Researcher: The target is a BrnT family toxin from Polynucleobacter tropicus: MDFEWDLAKSNACRNSRNFDFAYVIAIFVDPTLLVEHDQRWDYGEERFRALGIVEGKVYVVVFTRRDKAIRIISARRANGMEVKRYEKNSSSQR

The starting binder is a nanobody: DVQLVESGGGLVQPGGSLRLSCAASESISSWPVVAWYRQGPGEQRELVAVITSDGTTRYADSVKGRFTISRDNAKNMVYLLMSNLRPEDTAVYYCNRGGLGPWGQGTQVTVSS

Folding the sequences together gives this model.
Amino acid sequence: MDFEWDLAKSNACRNSRNFDFAYVIAIFVDPTLLVEHDQRWDYGEERFRALGIVEGKVYVVVFTRRDKAIRIISARRANGMEVKRYEKNSSSQR
Amino acid sequence: DVQLVESGGGLVQPGGSLRLSCAASESISSWPVVAWYRQGPGEQRELVAVITSDGTTRYADSVKGRFTISRDNAKNMVYLLMSNLRPEDTAVYYCNRGGLGPWGQGTQVTVSS
């Protein structure tokens, strides 16, 4: 599996949030990753919203699939409601 | 409190090779990612390569097939093997955990004929 993203978007994330898209690649090895379909897609390109944990913190990553790669579109820390949704999902998968 | 020390840079001719090293002050075995970045003159810092704890790697398109990232958890070292270097690879190179502070001093790579 490969990853790609827009350099400017990753740099903006790093500058404003103190992590970049390289860091959130790690959510995709989270065995309890919660993936949902994002209804705000373009024709021919589905978008997904992933909630995953890295170093004890939950992140929200929007991505699409491209050929054999995951294209990361945006990333941020999860809010309190999203953390609770992630935690409910992870405990039910145990 | 994590300290990162980059080394191995230098002056090299086009087509040459260098191996960059990054020493960490703590165990890197629990780090979910570690990465190399570079910043050329007047440019923004950009990701060059990343490796996850499970060994998944990703490279910028400009360096695919020429650069190889690796990690040695036992020595707390991260490496970037650079081959077929080009003038556009000239930059200060940094290692980091995915944009998290703090940053090291970096190591200068200069590719010039």

How does it sit?

Modeller: The structures and binding changes here are computed, not measured. Numbering runs sequentially along each chain, and residues are the binder's unless I assign them to the target.

In CDR3, Gly98 makes a backbone hydrogen bond with target Asp20, Arg97 forms a salt bridge with target Glu55, and Leu100 rests on target Phe19 and Tyr23. CDR1 meets target Tyr23, Val54 and Glu55, while CDR2 covers target Phe3, Trp5, Ala22 and Ile25. Framework residues, including Tyr37 and Leu47, extend the interface.

Researcher: Does aspartate 54 to tyrosine with glycine 99 to threonine favour or disfavour binding?

Modeller: It strongly disfavours predicted binding. Asp54 grazes target Val29, and Gly99 lies beside target Arg14 and Asn18 through Asp20. Threonine may crowd that loop, but the mutant has no reliable placement to inspect.

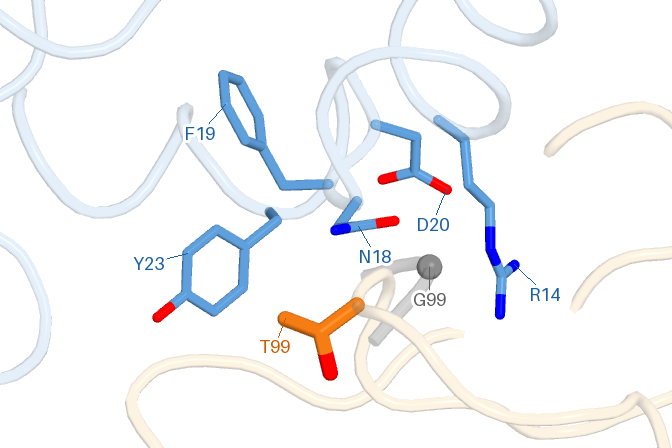
Glycine 99 to threonine beside target Arg14 and Asp20, with old side chains gray, new ones orange and target residues blue. In every panel, a dashed line is a polar contact in that particular model; the discussion ignores those that don't recur across predictions.

Researcher: Would it bind better or worse after arginine 97 to glutamate, glycine 98 to serine and glycine 99 to alanine?

Modeller: Far worse, the model predicts, with no convincing pose. Glutamate would face target Glu55 with a like charge, plausibly replacing the salt bridge with repulsion.

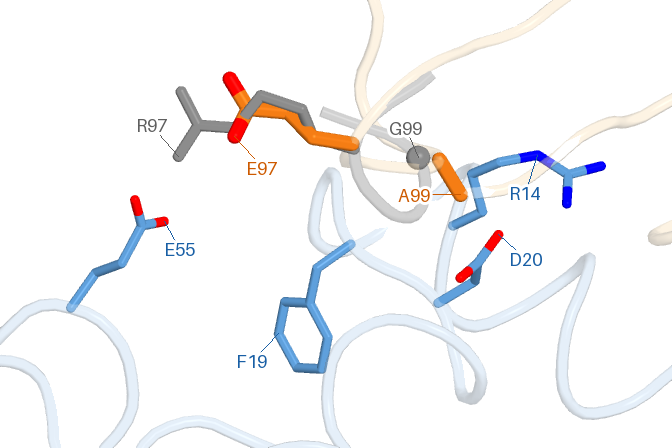
Arginine 97 to glutamate and glycine 99 to alanine, overlaid on the earlier pose near target Asp20 and Glu55.

Researcher: Take valine 50 to aspartate, arginine 58 to phenylalanine and glycine 98 to asparagine: better binder, worse or equivalent?

Modeller: A much worse predicted binder, with its placement unresolved. Aspartate could bury a charge where Val50 meets target Ala22 and Ile25, and phenylalanine's side chain cannot reproduce Arg58's hydrogen bond to the target Phe3 backbone.

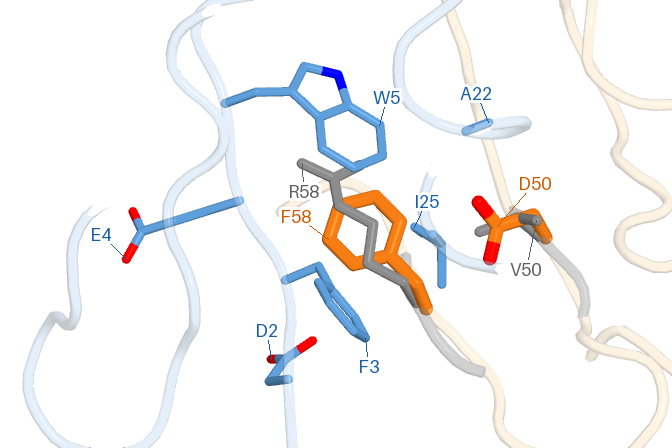
Valine 50 to aspartate and arginine 58 to phenylalanine, overlaid on the earlier pose near target Phe3, Trp5 and Ala22.

Researcher: Do tryptophan 31 to isoleucine, threonine 56 to methionine and arginine 58 to lysine raise, lower or preserve binding?

Modeller: They raise predicted binding, making this the working design. Thr56 only brushed target Met1, whereas the longer, nonpolar Met56 packs against target Phe3. Lys58 stays on target Phe3 and Trp5 without arginine's hydrogen bond, and position 31 has no stable contact either way. Methionine may explain the gain despite some lost framework contacts, but its effect is not isolated.

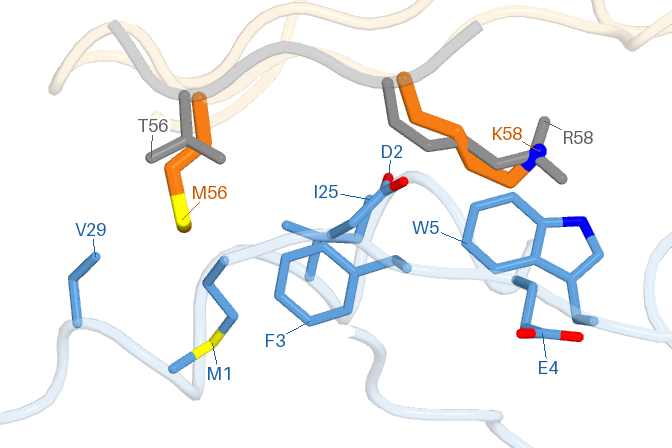
Threonine 56 to methionine and arginine 58 to lysine near target Phe3 and Trp5.

Researcher: Would glycine 98 to aspartate with glycine 99 to glutamate be an upgrade?

Modeller: No, a large predicted downgrade, without a dependable pose. Both acids would sit near target Asp20, Gly98's backbone partner, so repulsion and crowding are each plausible.

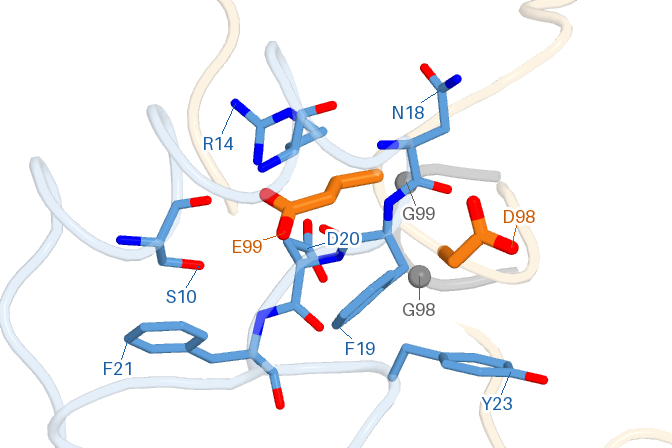
Glycine 98 to aspartate and glycine 99 to glutamate, overlaid on the earlier pose near target Arg14 and Asp20.

Researcher: Would valine 50 to isoleucine with arginine 97 to tyrosine outcompete the working design?

Modeller: No, it is expected to lose badly, and cannot be placed confidently. Tyrosine cannot keep the salt bridge to target Glu55, and isoleucine may overfill Val50's space against target Ala22.

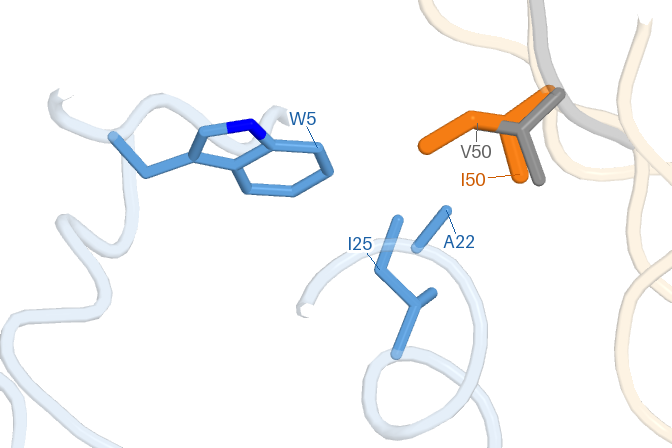
Valine 50 to isoleucine, overlaid on the earlier pose near target Trp5, Ala22 and Ile25.

Researcher: Does threonine 52 to isoleucine with leucine 100 to lysine favour or disfavour binding?

Modeller: It favours modelled binding, and both mutations join the working design. Ile52 keeps threonine's contact with target Ile25, probably suiting that nonpolar surface better. Lys100 lies on target Phe19 and Tyr23 as leucine did, which lysine's long hydrocarbon stem allows. Met56 also reaches target Ile25, and Lys64 regains a salt bridge with target Asp2.

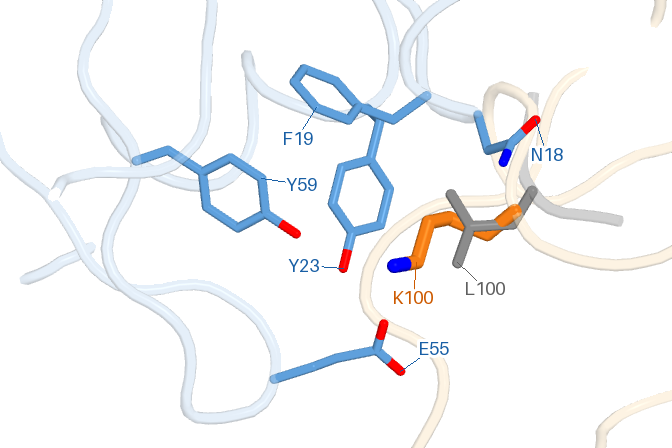
Leucine 100 to lysine near target Phe19 and Tyr23.

Researcher: Better or worse after aspartate 54 to tyrosine and glycine 99 to glutamine?

Modeller: Worse, by prediction. Tyr54 gives up aspartate's packing on target Val29. Gln99 gains a backbone hydrogen bond to target Arg14 and leans on target Tyr23, but Lys100 leaves target Phe19 and Tyr23 for target Asn18. The new side chain seems to displace its neighbour.

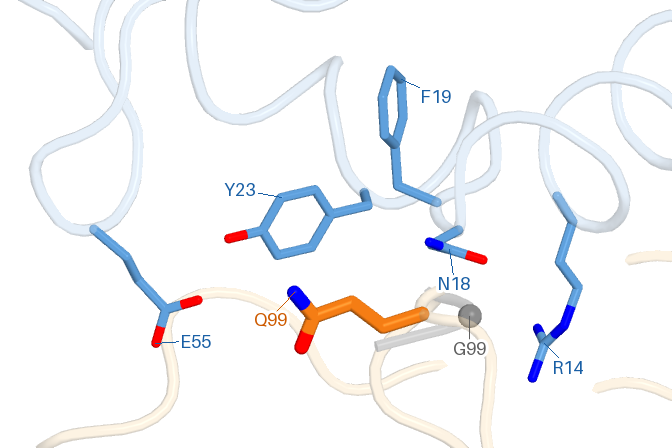
Glycine 99 to glutamine near target Arg14 and Tyr23.

Researcher: How does lysine 58 to tyrosine with glycine 98 to tyrosine rate: better, worse or equivalent?

Modeller: A far worse binder in the model. Tyr58 still meets target Phe3 and Trp5, but Tyr98 trades the backbone bond with target Asp20 for packing on target Tyr23 and Glu55. The binder shifts, perhaps to accommodate that ring, and Pro32 comes away from target Val54 and Glu55.

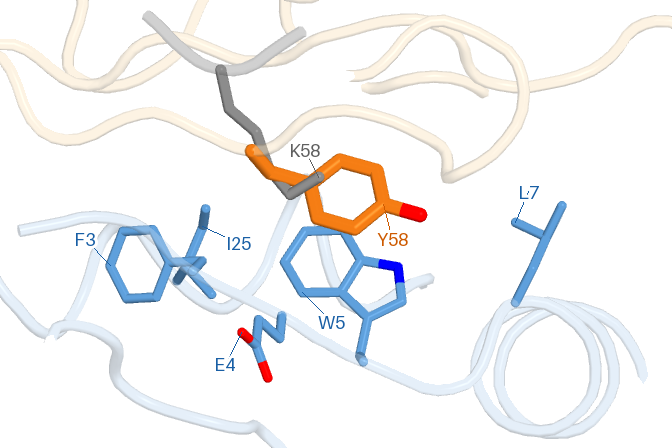
Lysine 58 to tyrosine near target Phe3 and Trp5.

Researcher: Do serine 30 to threonine, proline 32 to leucine and glycine 98 to leucine raise, lower or preserve binding?

Modeller: They sharply lower computed binding, leaving no trustworthy pose. Ser30 only skims target Glu55, so the likelier causes are disturbing Pro32's fit on target Val54 and Glu55 or adding bulk beside target Asp20.

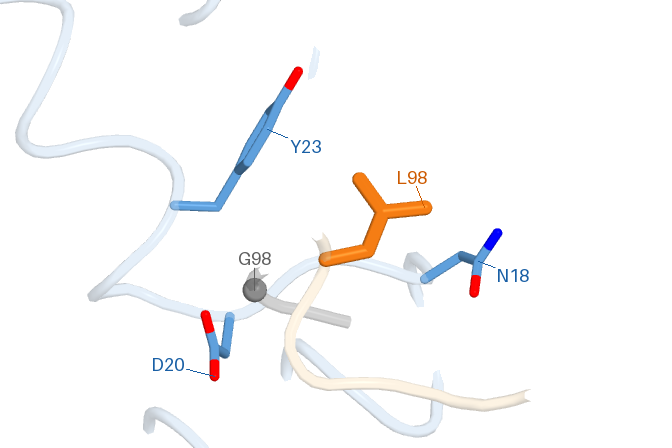
Glycine 98 to leucine near target Asn18, Asp20 and Tyr23.

Researcher: Is lysine 58 to methionine with glycine 99 to valine an upgrade?

Modeller: No, a predicted downgrade. Met58 keeps target Phe3 and Trp5 and adds target Ile25. Val99, like glutamine, bonds through its backbone to target Arg14 and settles on target Tyr23, while Lys100 again loses its aromatic partners. That repetition suggests a side chain at 99 costs more than it adds.

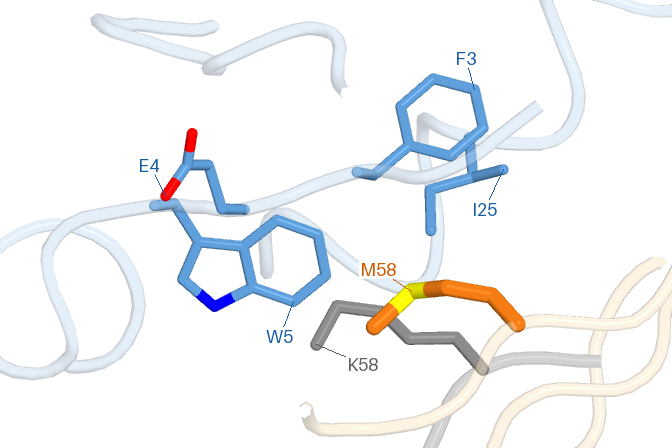
Lysine 58 to methionine near target Phe3, Trp5 and Ile25.

Researcher: Would isoleucine 52 to phenylalanine, arginine 97 to isoleucine and glycine 98 to isoleucine outcompete the working design?

Modeller: No, that mutant is predicted to lose heavily, and its pose is uncertain. It removes the charge paired with target Glu55, and may crowd both target Asp20 at position 98 and target Ile25 at 52.

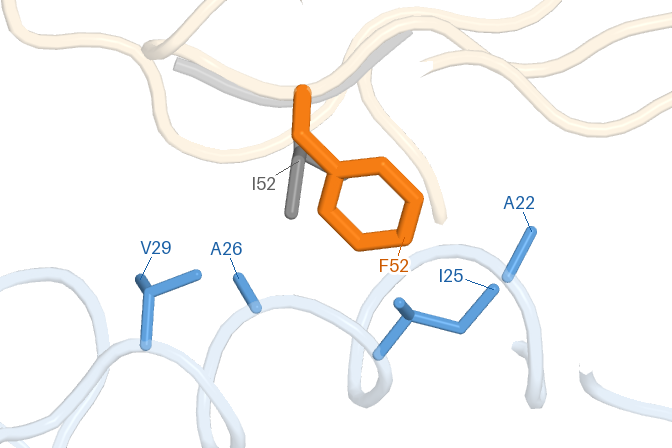
Isoleucine 52 to phenylalanine, overlaid on the earlier pose near target Ile25, Ala26 and Val29.

Researcher: Does proline 32 to tyrosine with valine 33 to serine favour or disfavour binding?

Modeller: It favours predicted binding, so the working design takes both. Ser33 keeps valine's contact with target Tyr23, and its hydroxyl bonds to the target Ala22 backbone. Tyr32 touches target Val54 and Glu55 more lightly than proline, yet Ile28 and Ser29 now reach target Glu55, and Ile31 meets target Ala26. CDR1 apparently resettles, outweighing losses such as Lys64's salt bridge.

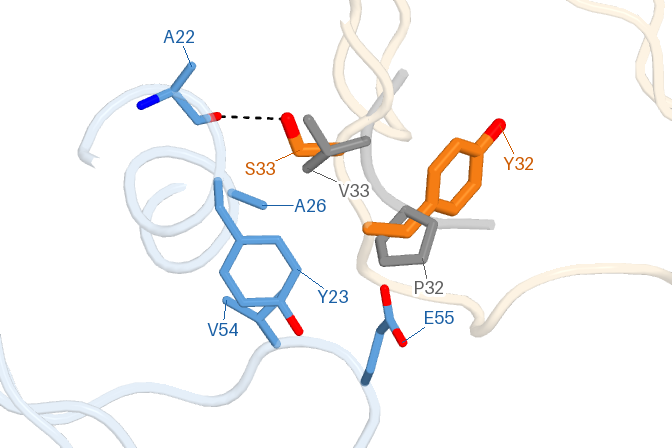
Proline 32 to tyrosine and valine 33 to serine near target Ala22, Tyr23 and Glu55.

Researcher: Would binding be better or worse after isoleucine 28 to leucine and isoleucine 52 to threonine?

Modeller: Worse, the model suggests. Leu28 loses hold of target Glu55. Ile52 covered target Ile25, Ala26 and Val29, whereas the smaller, polar threonine just grazes target Ile25. The pose moves and Tyr32 takes over that patch, seemingly without making up the loss.

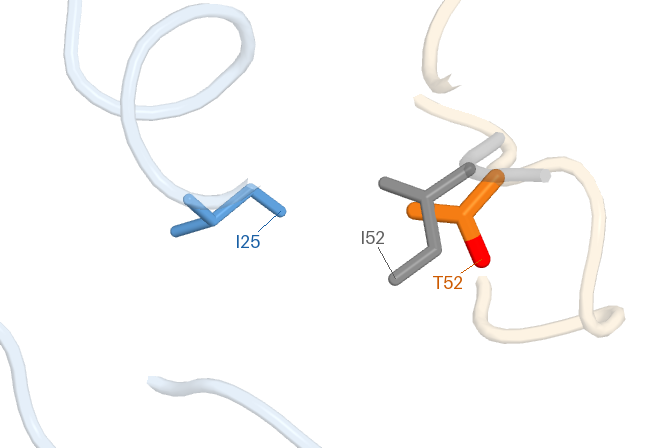
Isoleucine 52 to threonine near target Ile25, with the old binder overlaid on the new pose.

Researcher: Serine 33 to valine with glycine 98 to valine: better binder, worse or equivalent?

Modeller: A much worse binder, as modelled, with no clear placement. Val33 lacks the hydroxyl that bonds to target Ala22. Earlier designs docked with Val33, however, so I suspect Val98 more, crowding the backbone bond to target Asp20.

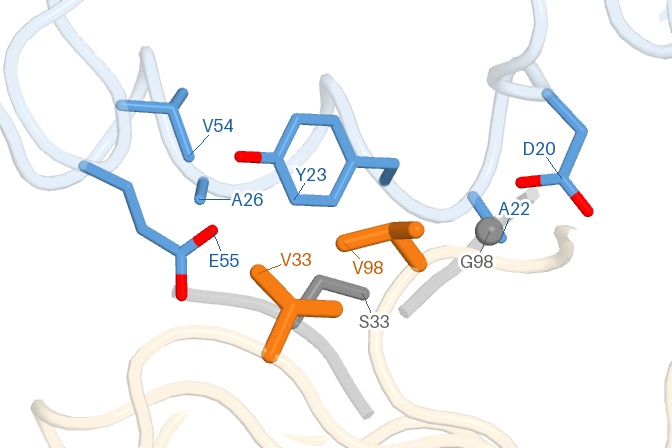
Serine 33 to valine and glycine 98 to valine near target Asp20, Ala22 and Tyr23.

Researcher: Do isoleucine 31 to tryptophan, tyrosine 32 to aspartate and lysine 58 to tyrosine raise, lower or preserve binding?

Modeller: They greatly lower predicted binding. Ile31 now packs against target Ala26, Val29 and Asp30 and pairs backbones with target Glu55, while tryptophan merely brushes that glutamate. Tyr58 loses target Trp5 and the hydrogen bond Lys58 now makes to target Phe3. Asp32 gains hydrogen bonds to target Glu55, apparently too little compensation.

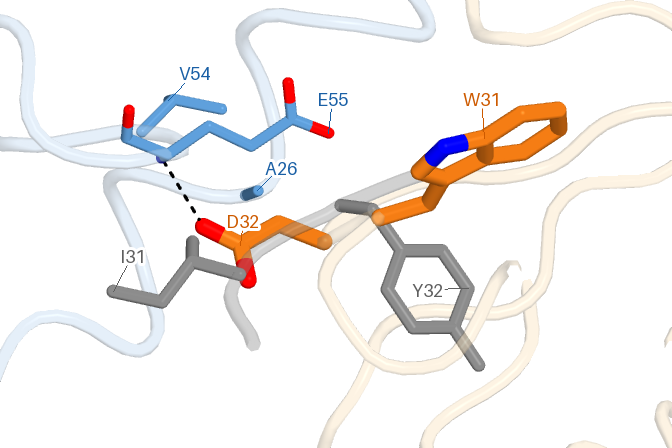
Isoleucine 31 to tryptophan and tyrosine 32 to aspartate near target Ala26, Val54 and Glu55, with the old binder overlaid on the new pose.

Researcher: Would serine 29 to tyrosine with serine 33 to tryptophan be an upgrade?

Modeller: No, a steep computed downgrade, lacking a credible pose. Ser29 lies against target Glu55, and Ser33 against target Ala22 and Tyr23. Large rings may not fit there, and the hydroxyl bond at 33 would go.

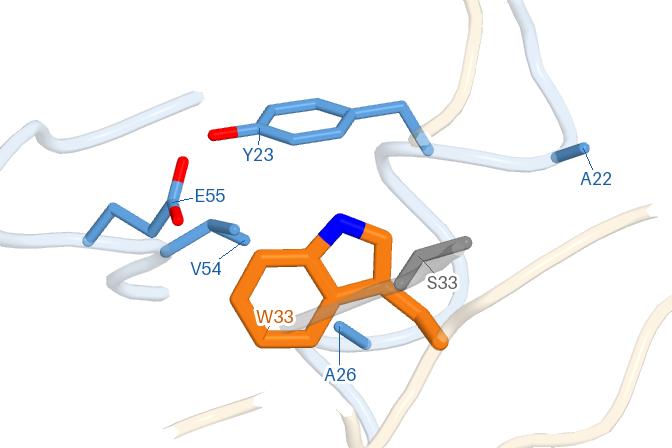
Serine 33 to tryptophan near target Ala22, Tyr23 and Ala26.

Researcher: Would isoleucine 31 to tryptophan, methionine 56 to serine and lysine 58 to tyrosine outcompete the working design?

Modeller: No, it is expected to fall far behind. Trp31 again forfeits isoleucine's contacts, the short Ser56 no longer reaches target Phe3, and Tyr58 packs against target Phe3 and Trp5 without lysine's hydrogen bond. Ile28 and Ser29 also leave target Glu55, suggesting that tryptophan unsettles CDR1, though the mutations' effects cannot be separated.

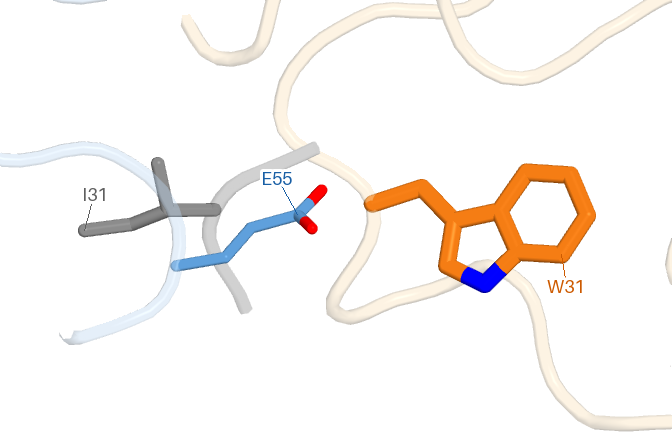
Isoleucine 31 to tryptophan near target Glu55, with the old binder overlaid on the new pose.

Researcher: Which design is best overall?

Modeller: The one carrying Ile31, Tyr32, Ser33, Ile52, Met56, Lys58 and Lys100. Its interface is confidently modelled, and it is predicted to bind far better than the start: DVQLVESGGGLVQPGGSLRLSCAASESISSIYSVAWYRQGPGEQRELVAVIISDGMTKYADSVKGRFTISRDNAKNMVYLLMSNLRPEDTAVYYCNRGGKGPWGQGTQVTVSS

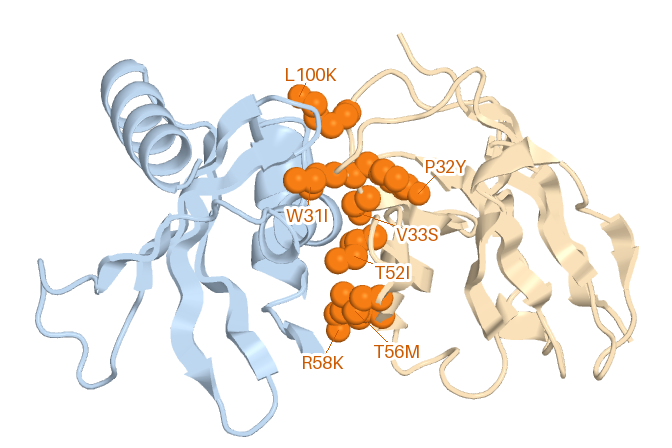
The final complex, with the target pale blue, the binder pale orange and side chains that differ from the start as orange spheres.

Researcher: What does this target want from a binder?

Modeller: Since mutations come in groups, individual preferences are inferences. The predictions favour medium-sized nonpolar side chains on the target helix from Ala22 to Val29, namely Ile31, Val50 and Ile52, with a small hydrogen-bond donor at 33. Around target Phe3 and Trp5, they favour a flexible nonpolar residue at 56 and a long, positive one at 58. In CDR3, they favour Arg97 opposite target Glu55, Gly98 paired with target Asp20, and enough hydrocarbon at 100 to cover target Phe19 and Tyr23.

They argue against tryptophan at 31 or 33, tyrosine at 58, and losing the positive charge at 97. Most consistently, they favour keeping Gly98 and Gly99: every mutant replacing either is predicted to bind worse, even when the new side chain makes contacts of its own.